# Substitutions in a helical minibinder against a Streptomyces DUF317 protein

The starting design is a 76-residue minibinder that lays two helices across the strands and neighboring loops of its target, a DUF317 domain-containing protein from Streptomyces. All structures and binding outcomes here come from a predictive model, not from experiments.

Target sequence: MSEYNIYAGHRQPQAPVVTLAKTLWADLEAAFGIRFSGDADGQSPSFTWRDNERWLSIWVAVPPDLDEPHHSHPARVTANQPDSDAWAHRVFNALEATNRYSLFMIEDDEDLVRTNSELARTQWEDR

Starting binder: QRDELERVFEEAVRVYESFMRALEKLVDALEKIPANGGDGSPEDLKRIRRLTFRVLREYYRYQQALKQFLAARRSQ

Predicted complex (target, then binder):
Amino acid sequence: MSEYNIYAGHRQPQAPVVTLAKTLWADLEAAFGIRFSGDADGQSPSFTWRDNERWLSIWVAVPPDLDEPHHSHPARVTANQPDSDAWAHRVFNALEATNRYSLFMIEDDEDLVRTNSELARTQWEDR
Amino acid sequence: QRDELERVFEEAVRVYESFMRALEKLVDALEKIPANGGDGSPEDLKRIRRLTFRVLREYYRYQQALKQFLAARRSQ
Repeated sequence: MSEYNIYAGHRQPQAPVVTLAKTLWADLEAAFGIRFSGDADGQSPSFTWRDNERWLSIWVAVPPDLDEPHHSHPARVTANQPDSDAWAHRVFNALEATNRYSLFMIEDDEDLVRTNSELARTQWEDR
Repeated sequence: QRDELERVFEEAVRVYESFMRALEKLVDALEKIPANGGDGSPEDLKRIRRLTFRVLREYYRYQQALKQFLAARRSQ
């Protein structure tokens, strides 16, 4: 069973990293009509939601990873569903539609499936 | 309520399993480096470096998940 991680960073790098989790939370709750478990005002770097089939979580690396493209994409959105990548693609589409994020999606933390950033693609291929 | 604790625990278990998978991949890659005392290829060394970063990333993720579980347990 494959795991899909969408790594996200601010499209505009001057935005504070601490707001990245709250922005992702708000965008995903709005897009899917869901409520995450977690506290938007707390220091929790992880927020989760699930139903009987789908999993969605947000985690922010503090400090950011040392390597690119992960360093500039410190938020990880995990979007899993049994035997399908459809949920992951729906989540990626929703985040891309906001125009707020640089995004790259990895299958099983091994294979680049999708990105909206030519720089992230080049960094991934050169790593 | 126990729903939050169960959710945080499940996340911690899932992240631990991801860390273990990352570690297994690193060990497998190290075992494939030629045993004749020569250097691995540049591509082998780059792969080892990438897998090492992945192990570190999953370890830090696991530390955070465990911290959240312990905090949630204390709030019970």

On the binder's helix 1, Arg7 hydrogen-bonds to target Ser37, Glu10 pairs with target Arg50, and Arg14 and Arg21 pair with target Glu3. Arg14 also rests on target Trp55.

Helix 2 faces a mix of charges. Its Arg54 forms a salt bridge with target Glu110, Arg57 with target Asp65 and Asp67, and Glu58 with target Arg76. Farther along, binder Arg61 lies against target Trp59, and Gln68 hydrogen-bonds to target Ser44.

Each step is made on the current lead, the best design up to that point, and compared with it.

## Step 1: Arg50Tyr/Arg57Leu

On helix 2, binder Arg50 leans on target Arg127 despite their like charges. Arg57 bridges target Asp65 and Asp67, touches His70 and sits near Arg76.

Predicted affinity for Arg50Tyr/Arg57Leu is sharply down, so the starting design remains the lead. The model cannot place this variant reliably, leaving no new contacts to interpret. Losing the Arg57 salt bridges is a plausible cause, but neither substitution is tested alone.

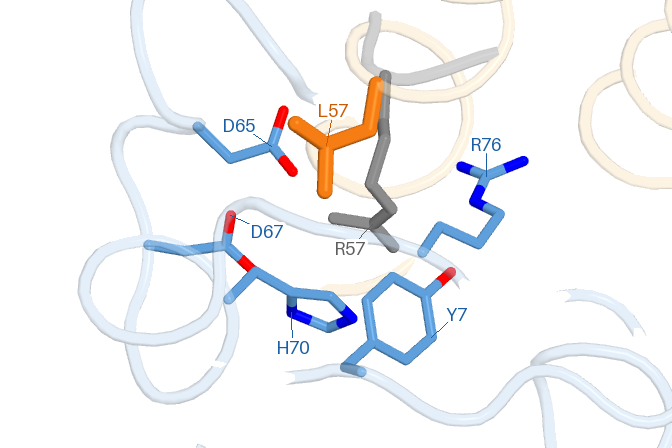
Arg57Leu, overlaid on the earlier design's pose near target Asp65, Asp67, His70 and Arg76, with the old side chain gray, the new one orange and target residues blue. Only one of the repeated predictions is pictured each time, with dashes for its possible hydrogen bonds; the text follows the consensus of the predictions, so the two can differ.

## Step 2: Glu11Ala

Glu11, on helix 1, only grazes target Ser46, Thr48, Trp55 and Ser57.

Following Glu11Ala, the binder is predicted to bind about as strongly as before, and the lead is unchanged. Alanine just brushes target Trp59. In this pose, the glutamate apparently contributes little.

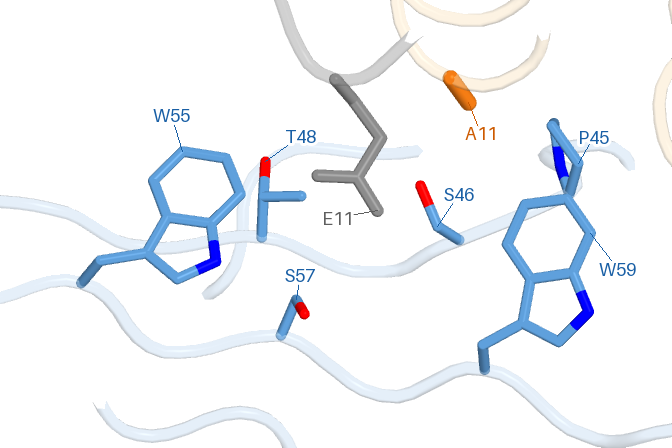
Glu11Ala beside target Ser46, Thr48, Trp55, Ser57 and Trp59.

## Step 3: Arg61Gln/Gln64Ala

Binder Arg61 rests on target Trp59, with its positive charge close to target Arg76. Gln64, a turn along helix 2, lightly touches target Pro45 and Trp59.

In the Arg61Gln/Gln64Ala variant, the modelled hold on the target is stronger, and this becomes the current lead. Gln61 keeps the Trp59 contact and hydrogen-bonds to Arg76, while Ala64 skims target Ser44, Ser46 and Trp59. Helix 1 gains packing too, with Glu4 on target Ser37, Glu10 on Trp55 and Glu11 on Thr48. Trading repulsion for a hydrogen bond probably helps, though the smaller residue at 64 may also let the binder settle closer.

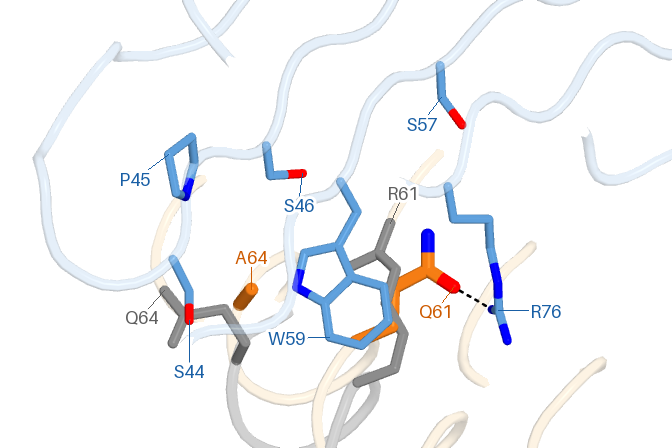
Arg61Gln/Gln64Ala with target Ser44, Pro45, Ser46, Trp59 and Arg76.

## Step 4: Gln61Lys

The lead's Gln61 lies against target Trp59 and Arg76, hydrogen-bonding to the latter.

The computed effect of Gln61Lys on binding is strongly unfavorable, so glutamine stays. Lysine touches the same residues but returns a positive charge to Arg76's side, and the newly gained helix 1 packing disappears. Together with the original arginine, this suggests that a cation suits position 61 poorly.

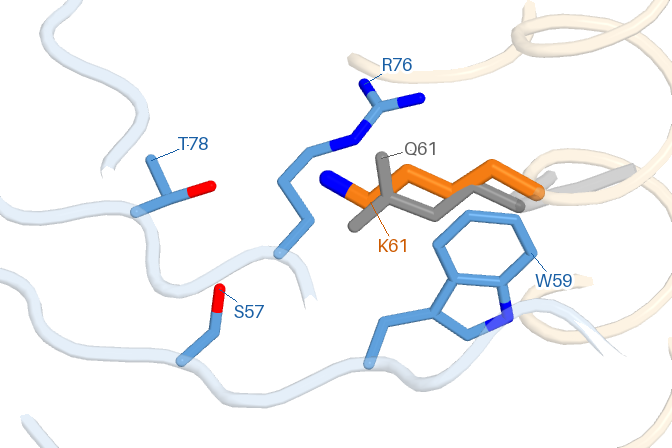
Gln61Lys among target Ser57, Trp59, Arg76 and Thr78.

## Step 5: Gln68Glu

Gln68, late in helix 2, contacts target Asp39 and Ser46 and hydrogen-bonds to the Asp39 backbone.

Predicted affinity goes down with Gln68Glu, and the substitution is dropped. Glutamate bonds to Ser46 instead, while binder Glu4, Glu10 and Arg57 lose some packing. A carboxylate lacks the amide's hydrogen-bond donor and may be unwelcome near acidic Asp39.

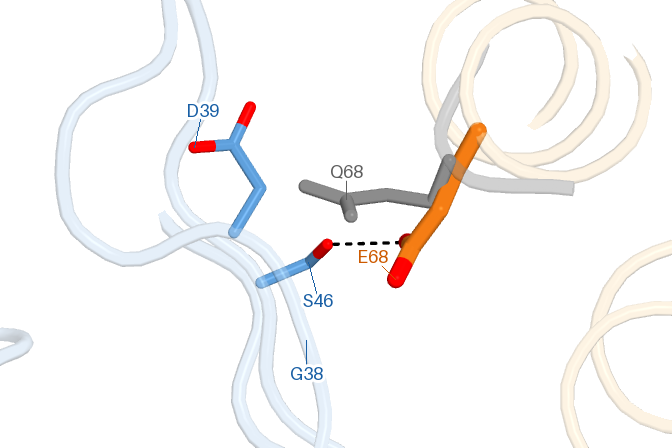
Gln68Glu next to target Gly38, Asp39 and Ser46.

## Step 6: Glu58Gln/Lys67Arg

On helix 2, Glu58 pairs with target Arg76 but also sits near the like charge of target Asp109. Lys67 scarcely reaches target Gln43.

Following Glu58Gln/Lys67Arg, the binder is expected to bind more weakly, so neither is kept. Gln58 hydrogen-bonds to both Arg76 and Asp109, and Arg67 grazes target Ser44. Binder Arg14 loses contact with target Trp55 and Ser57, as does binder Arg57 with Trp59. Neutral hydrogen bonds may not repay the lost salt bridge, although Lys67Arg could share the blame.

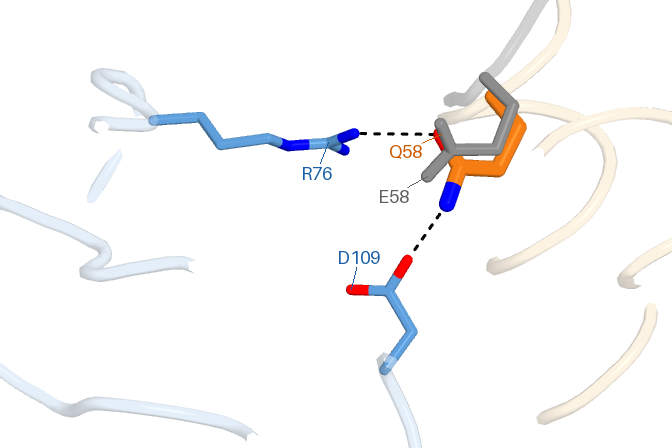
Glu58Gln with target Arg76 and Asp109.

## Step 7: Glu4Asp

Near the start of helix 1, Glu4 rests against target Ser37, a loop residue.

In the Glu4Asp variant, the predicted hold is stronger, making it the current lead. Asp4 keeps the packing and adds a hydrogen bond to Ser37, while binder Arg7 gains one to the backbone of target Arg35. The charge is the same, so the likely benefit is geometric: a side chain one methylene shorter places its carboxylate better.

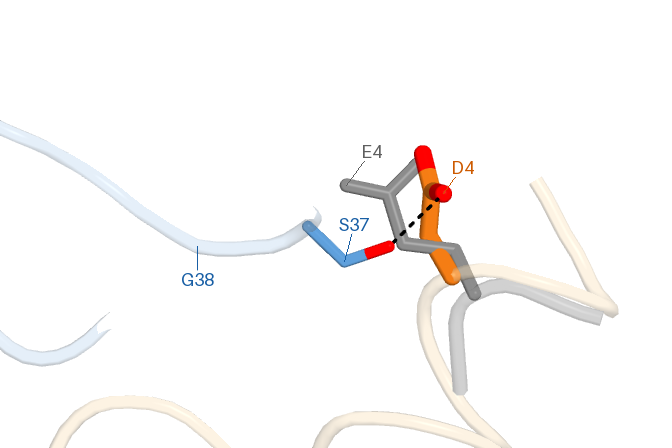
Glu4Asp beside target Ser37 and Gly38.

## Step 8: Glu10Asn/Glu58Arg

Binder Glu10 pairs with target Arg50 and lies on Trp55. On the other helix, Glu58 pairs with target Arg76.

The modelled effect of Glu10Asn/Glu58Arg is strongly unfavorable, and the pair is discarded. Asn10 has no lasting contact. Arg58 forms salt bridges with target Glu3 and Asp109 but sits close to Arg76, and the bonds gained in step 7 are lost. Repulsion from Arg76 may outweigh the new pairings, though this variant cannot separate that from the change at position 10.

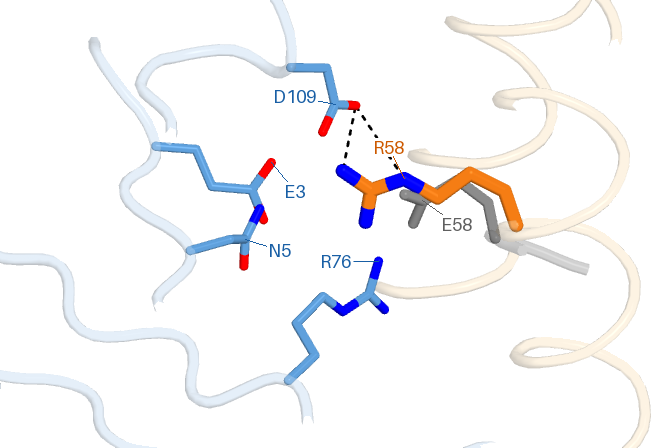
Glu58Arg among target Glu3, Asn5, Arg76 and Asp109.

## Step 9: Ser41Thr

Ser41 lies in the loop between the binder's helices and has no consistent target contact.

Predicted affinity is essentially flat for Ser41Thr, so serine stays. Threonine also sits clear of the target, presumably leaving its extra methyl nothing to engage.

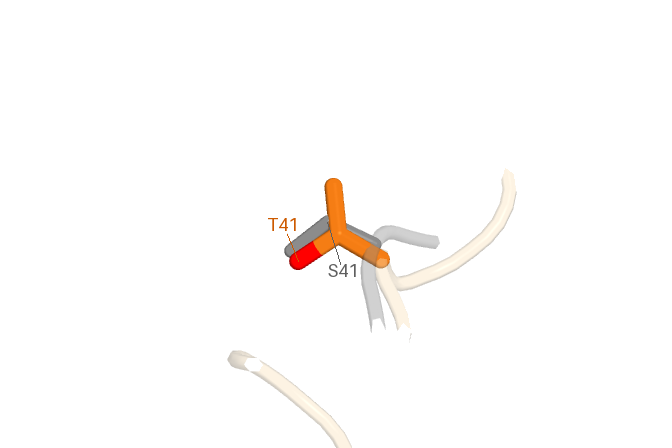
Ser41Thr, with no target residue near enough to draw.

## Step 10: Val8Leu/Tyr60Arg

Val8, on helix 1, touches target Ser37. Tyr60, on helix 2, lies against target Trp59.

Following Val8Leu/Tyr60Arg, the binder is predicted to bind more strongly and becomes the current lead. Leu8 still touches Ser37. Arg60 retains the Trp59 packing, hydrogen-bonds to the backbone of target Pro63 and pairs with target Asp65, although binder Gln68 loses its bond to the Asp39 backbone. Arginine plausibly fits because its long stem can cover the ring while its charged tip reaches the acidic loop. Leucine's share of the gain is unknown.

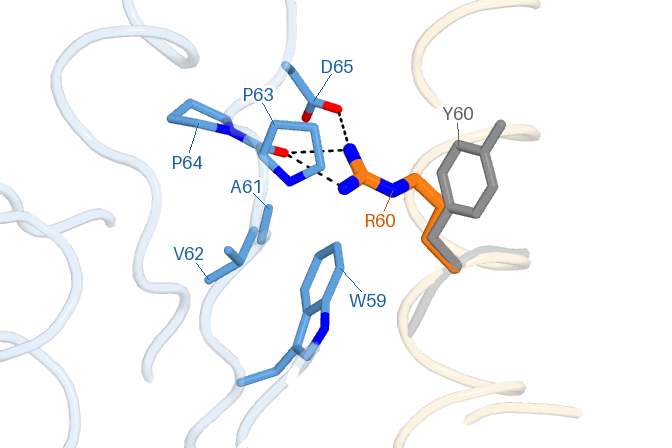
Tyr60Arg with target Trp59 and the loop from Ala61 to Asp65.

## Step 11: Phe53Trp

Phe53, on helix 2, rests on target Asp67 in the current lead.

In the Phe53Trp variant, the computed hold is about unchanged, and phenylalanine is retained. Tryptophan spreads across target Asp65, Leu66 and Asp67, but covering more of this largely polar loop seems to earn little.

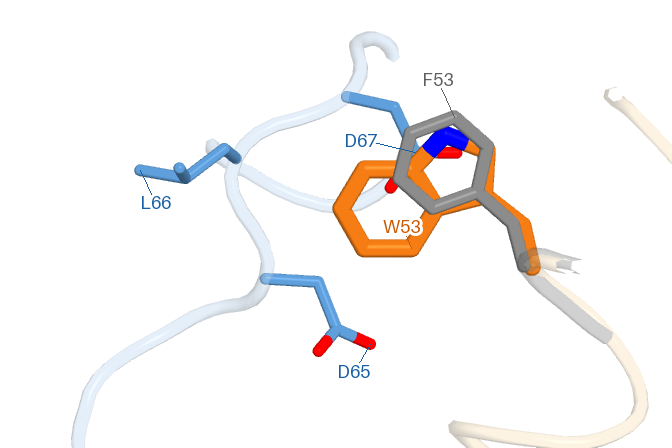
Phe53Trp against target Asp65, Leu66 and Asp67.

## Step 12: Arg2Leu/Leu70Glu

Arg2 and Leu70 lie near opposite ends of the binder's sequence, and neither makes a sustained target contact.

The predicted effect of Arg2Leu/Leu70Glu on binding is negligible, so the lead stands. Both replacements stay off the interface, which probably explains why the shift in charge matters so little.

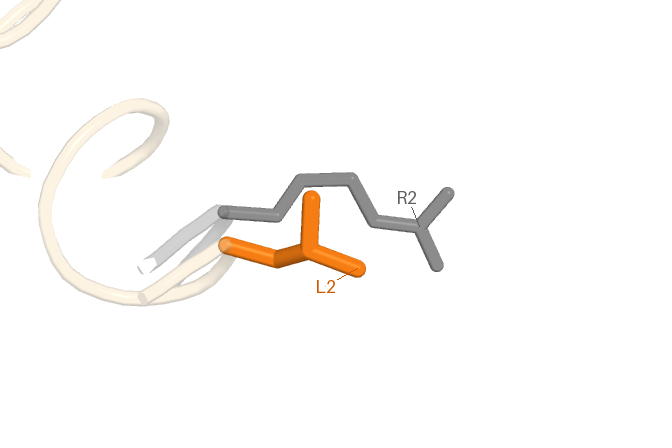
Arg2Leu, with no target residue within drawing range.

## Step 13: Glu11Asn/Ser18Thr

In the current lead, Glu11 contacts target Thr48 and hydrogen-bonds to Trp55 and Ser57. Ser18, farther along helix 1, only brushes target Glu3.

Predicted affinity is down for Glu11Asn/Ser18Thr, and the pair is set aside. Asn11 touches Thr48 and Trp55 but bonds only to Thr48, while Thr18 remains marginal. Binder Arg7 loses its bond to target Arg35 and moves against positively charged target Arg50. Asparagine may be too short to reproduce glutamate's bonds. Alanine's tolerance in step 2 is compatible with this, since Glu11 lacks those bonds in the starting pose.

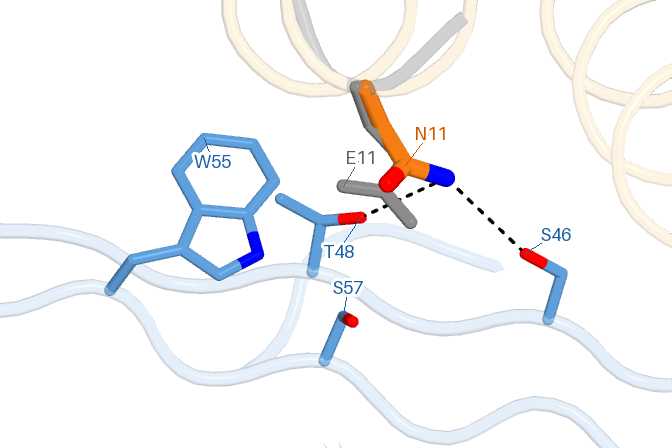
Glu11Asn with target Ser46, Thr48, Trp55 and Ser57.

## Step 14: Glu11Leu/Ser18Arg

The same binder positions change again, starting from Glu11 bonded to target Trp55 and Ser57, and Ser18 just reaching target Glu3.

Following Glu11Leu/Ser18Arg, the binder is expected to bind more weakly, and the lead stays. Leu11 lies against target Thr48 and Trp55 without hydrogen bonds. Arg18 pairs with Glu3 but approaches target Arg76. Binder Arg21 gains a Glu3 bridge as Arg14 loses its own, and Arg7 and Leu8 give up contacts on the target's Ser37 loop. The lost Glu11 bonds are a likely common cause with step 13, though both variants also alter position 18.

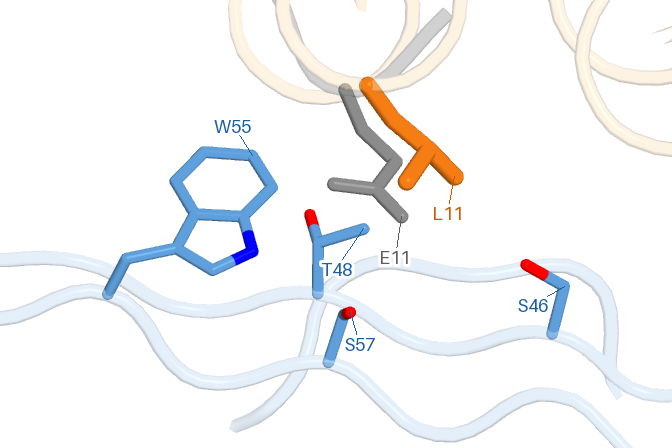
Glu11Leu with target Ser46, Thr48, Trp55 and Ser57.

## Step 15: Leu5Val/Glu10Ala

On helix 1, Leu5 has no regular target contact, while Glu10 pairs with target Arg50 and rests on Trp55.

In the Leu5Val/Glu10Ala variant, the modelled hold is much the same, so neither is carried forward. Val5 stays off the target, Ala10 still touches Trp55, and binder Arg7 gains a hydrogen bond to target Ser37. The Glu10 salt bridge looks dispensable here, which makes Glu58Arg the likelier problem in step 8.

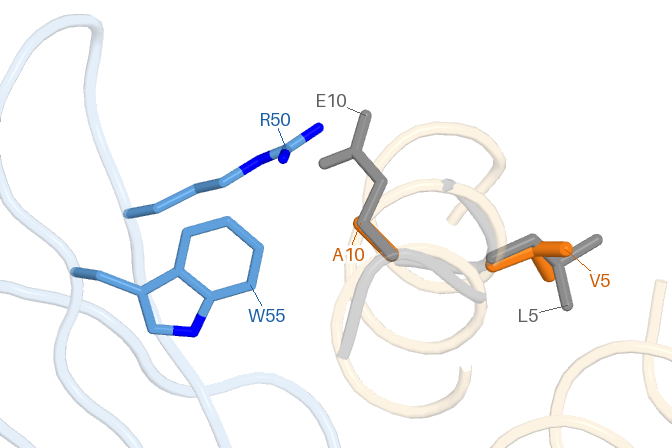
Leu5Val/Glu10Ala with target Arg50 and Trp55.

## Step 16: Arg60Asp/Ala65Ile

Binder Arg60 engages target Trp59, Asp65 and the Pro63 backbone. Binder Ala65, also on helix 2, skims target Ser46.

The computed effect of Arg60Asp/Ala65Ile is strongly unfavorable, and the lead is retained. Asp60 still touches Trp59, but loses the backbone bond and sets a negative charge beside target Asp65. Ile65 remains a glancing contact. Binder Asp4 and Arg7 lose their bonds to the Ser37 loop, and new contacts from binder Arg21, Arg54 and Gln68 do not compensate. Charge reversal is the likeliest cause, though isoleucine's bulk may contribute.

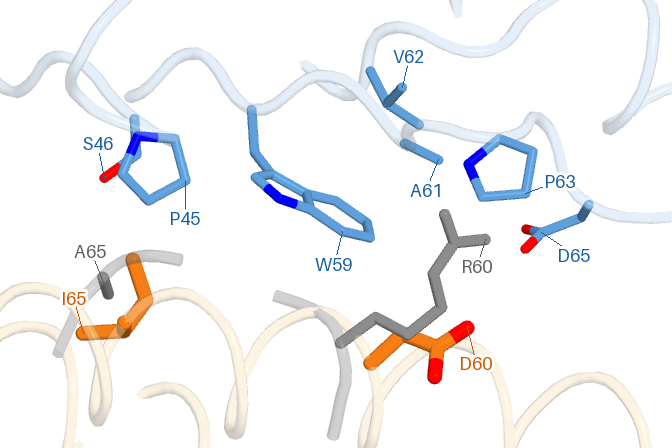
Arg60Asp/Ala65Ile with target Ser46, Trp59, Pro63 and Asp65.

## The final design: Glu4Asp/Val8Leu/Tyr60Arg/Arg61Gln/Gln64Ala

The best design overall is the lead from step 10, which includes the substitutions from steps 3 and 7. It is predicted to bind far better than the start, and its interface is modelled with confidence.

Final binder: QRDDLERLFEEAVRVYESFMRALEKLVDALEKIPANGGDGSPEDLKRIRRLTFRVLREYRQYQAALKQFLAARRSQ

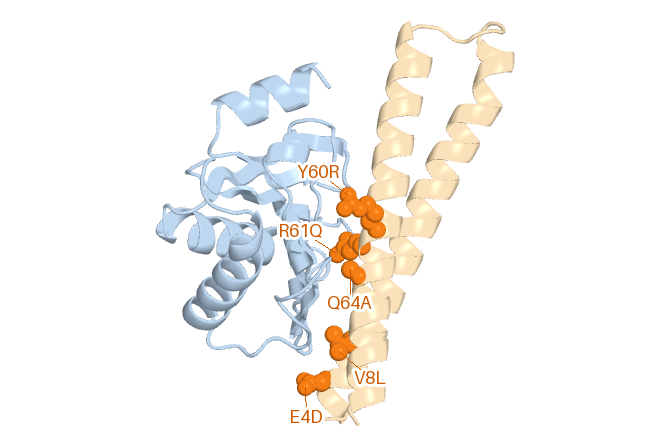
The final complex, with the target pale blue, the binder pale orange and side chains that differ from the start as orange spheres.

## What the predictions favor

On helix 2, the predictions favor side chains matched to the local charges around target Trp59. Target Arg76 is best served by a neutral amide at binder position 61 and a glutamate at 58. The target's acidic Asp65 and Asp67 loop suits arginines at binder positions 57 and 60. Glutamine is preferred to glutamate at 68, and a small alanine fits at 64, though its own contribution is not isolated.

On helix 1, they favor a short aspartate at position 4 to bond with target Ser37, and a glutamate at 11 to reach target Trp55 and Ser57. Binder Arg7, Leu8 and Arg14 add contacts whose individual worth is untested. Position 10 appears to tolerate alanine, while a larger ring at 53 or changes away from the interface bring no predicted gain.

The designs that fare worst in the model put a positive charge at binder position 58 or 61, put an acid at 60, or remove the arginines at 50 and 57 together. Only the result at 61 comes from a single substitution, but the pattern argues for keeping arginines on the acidic loop and avoiding added positive charge beside target Arg76.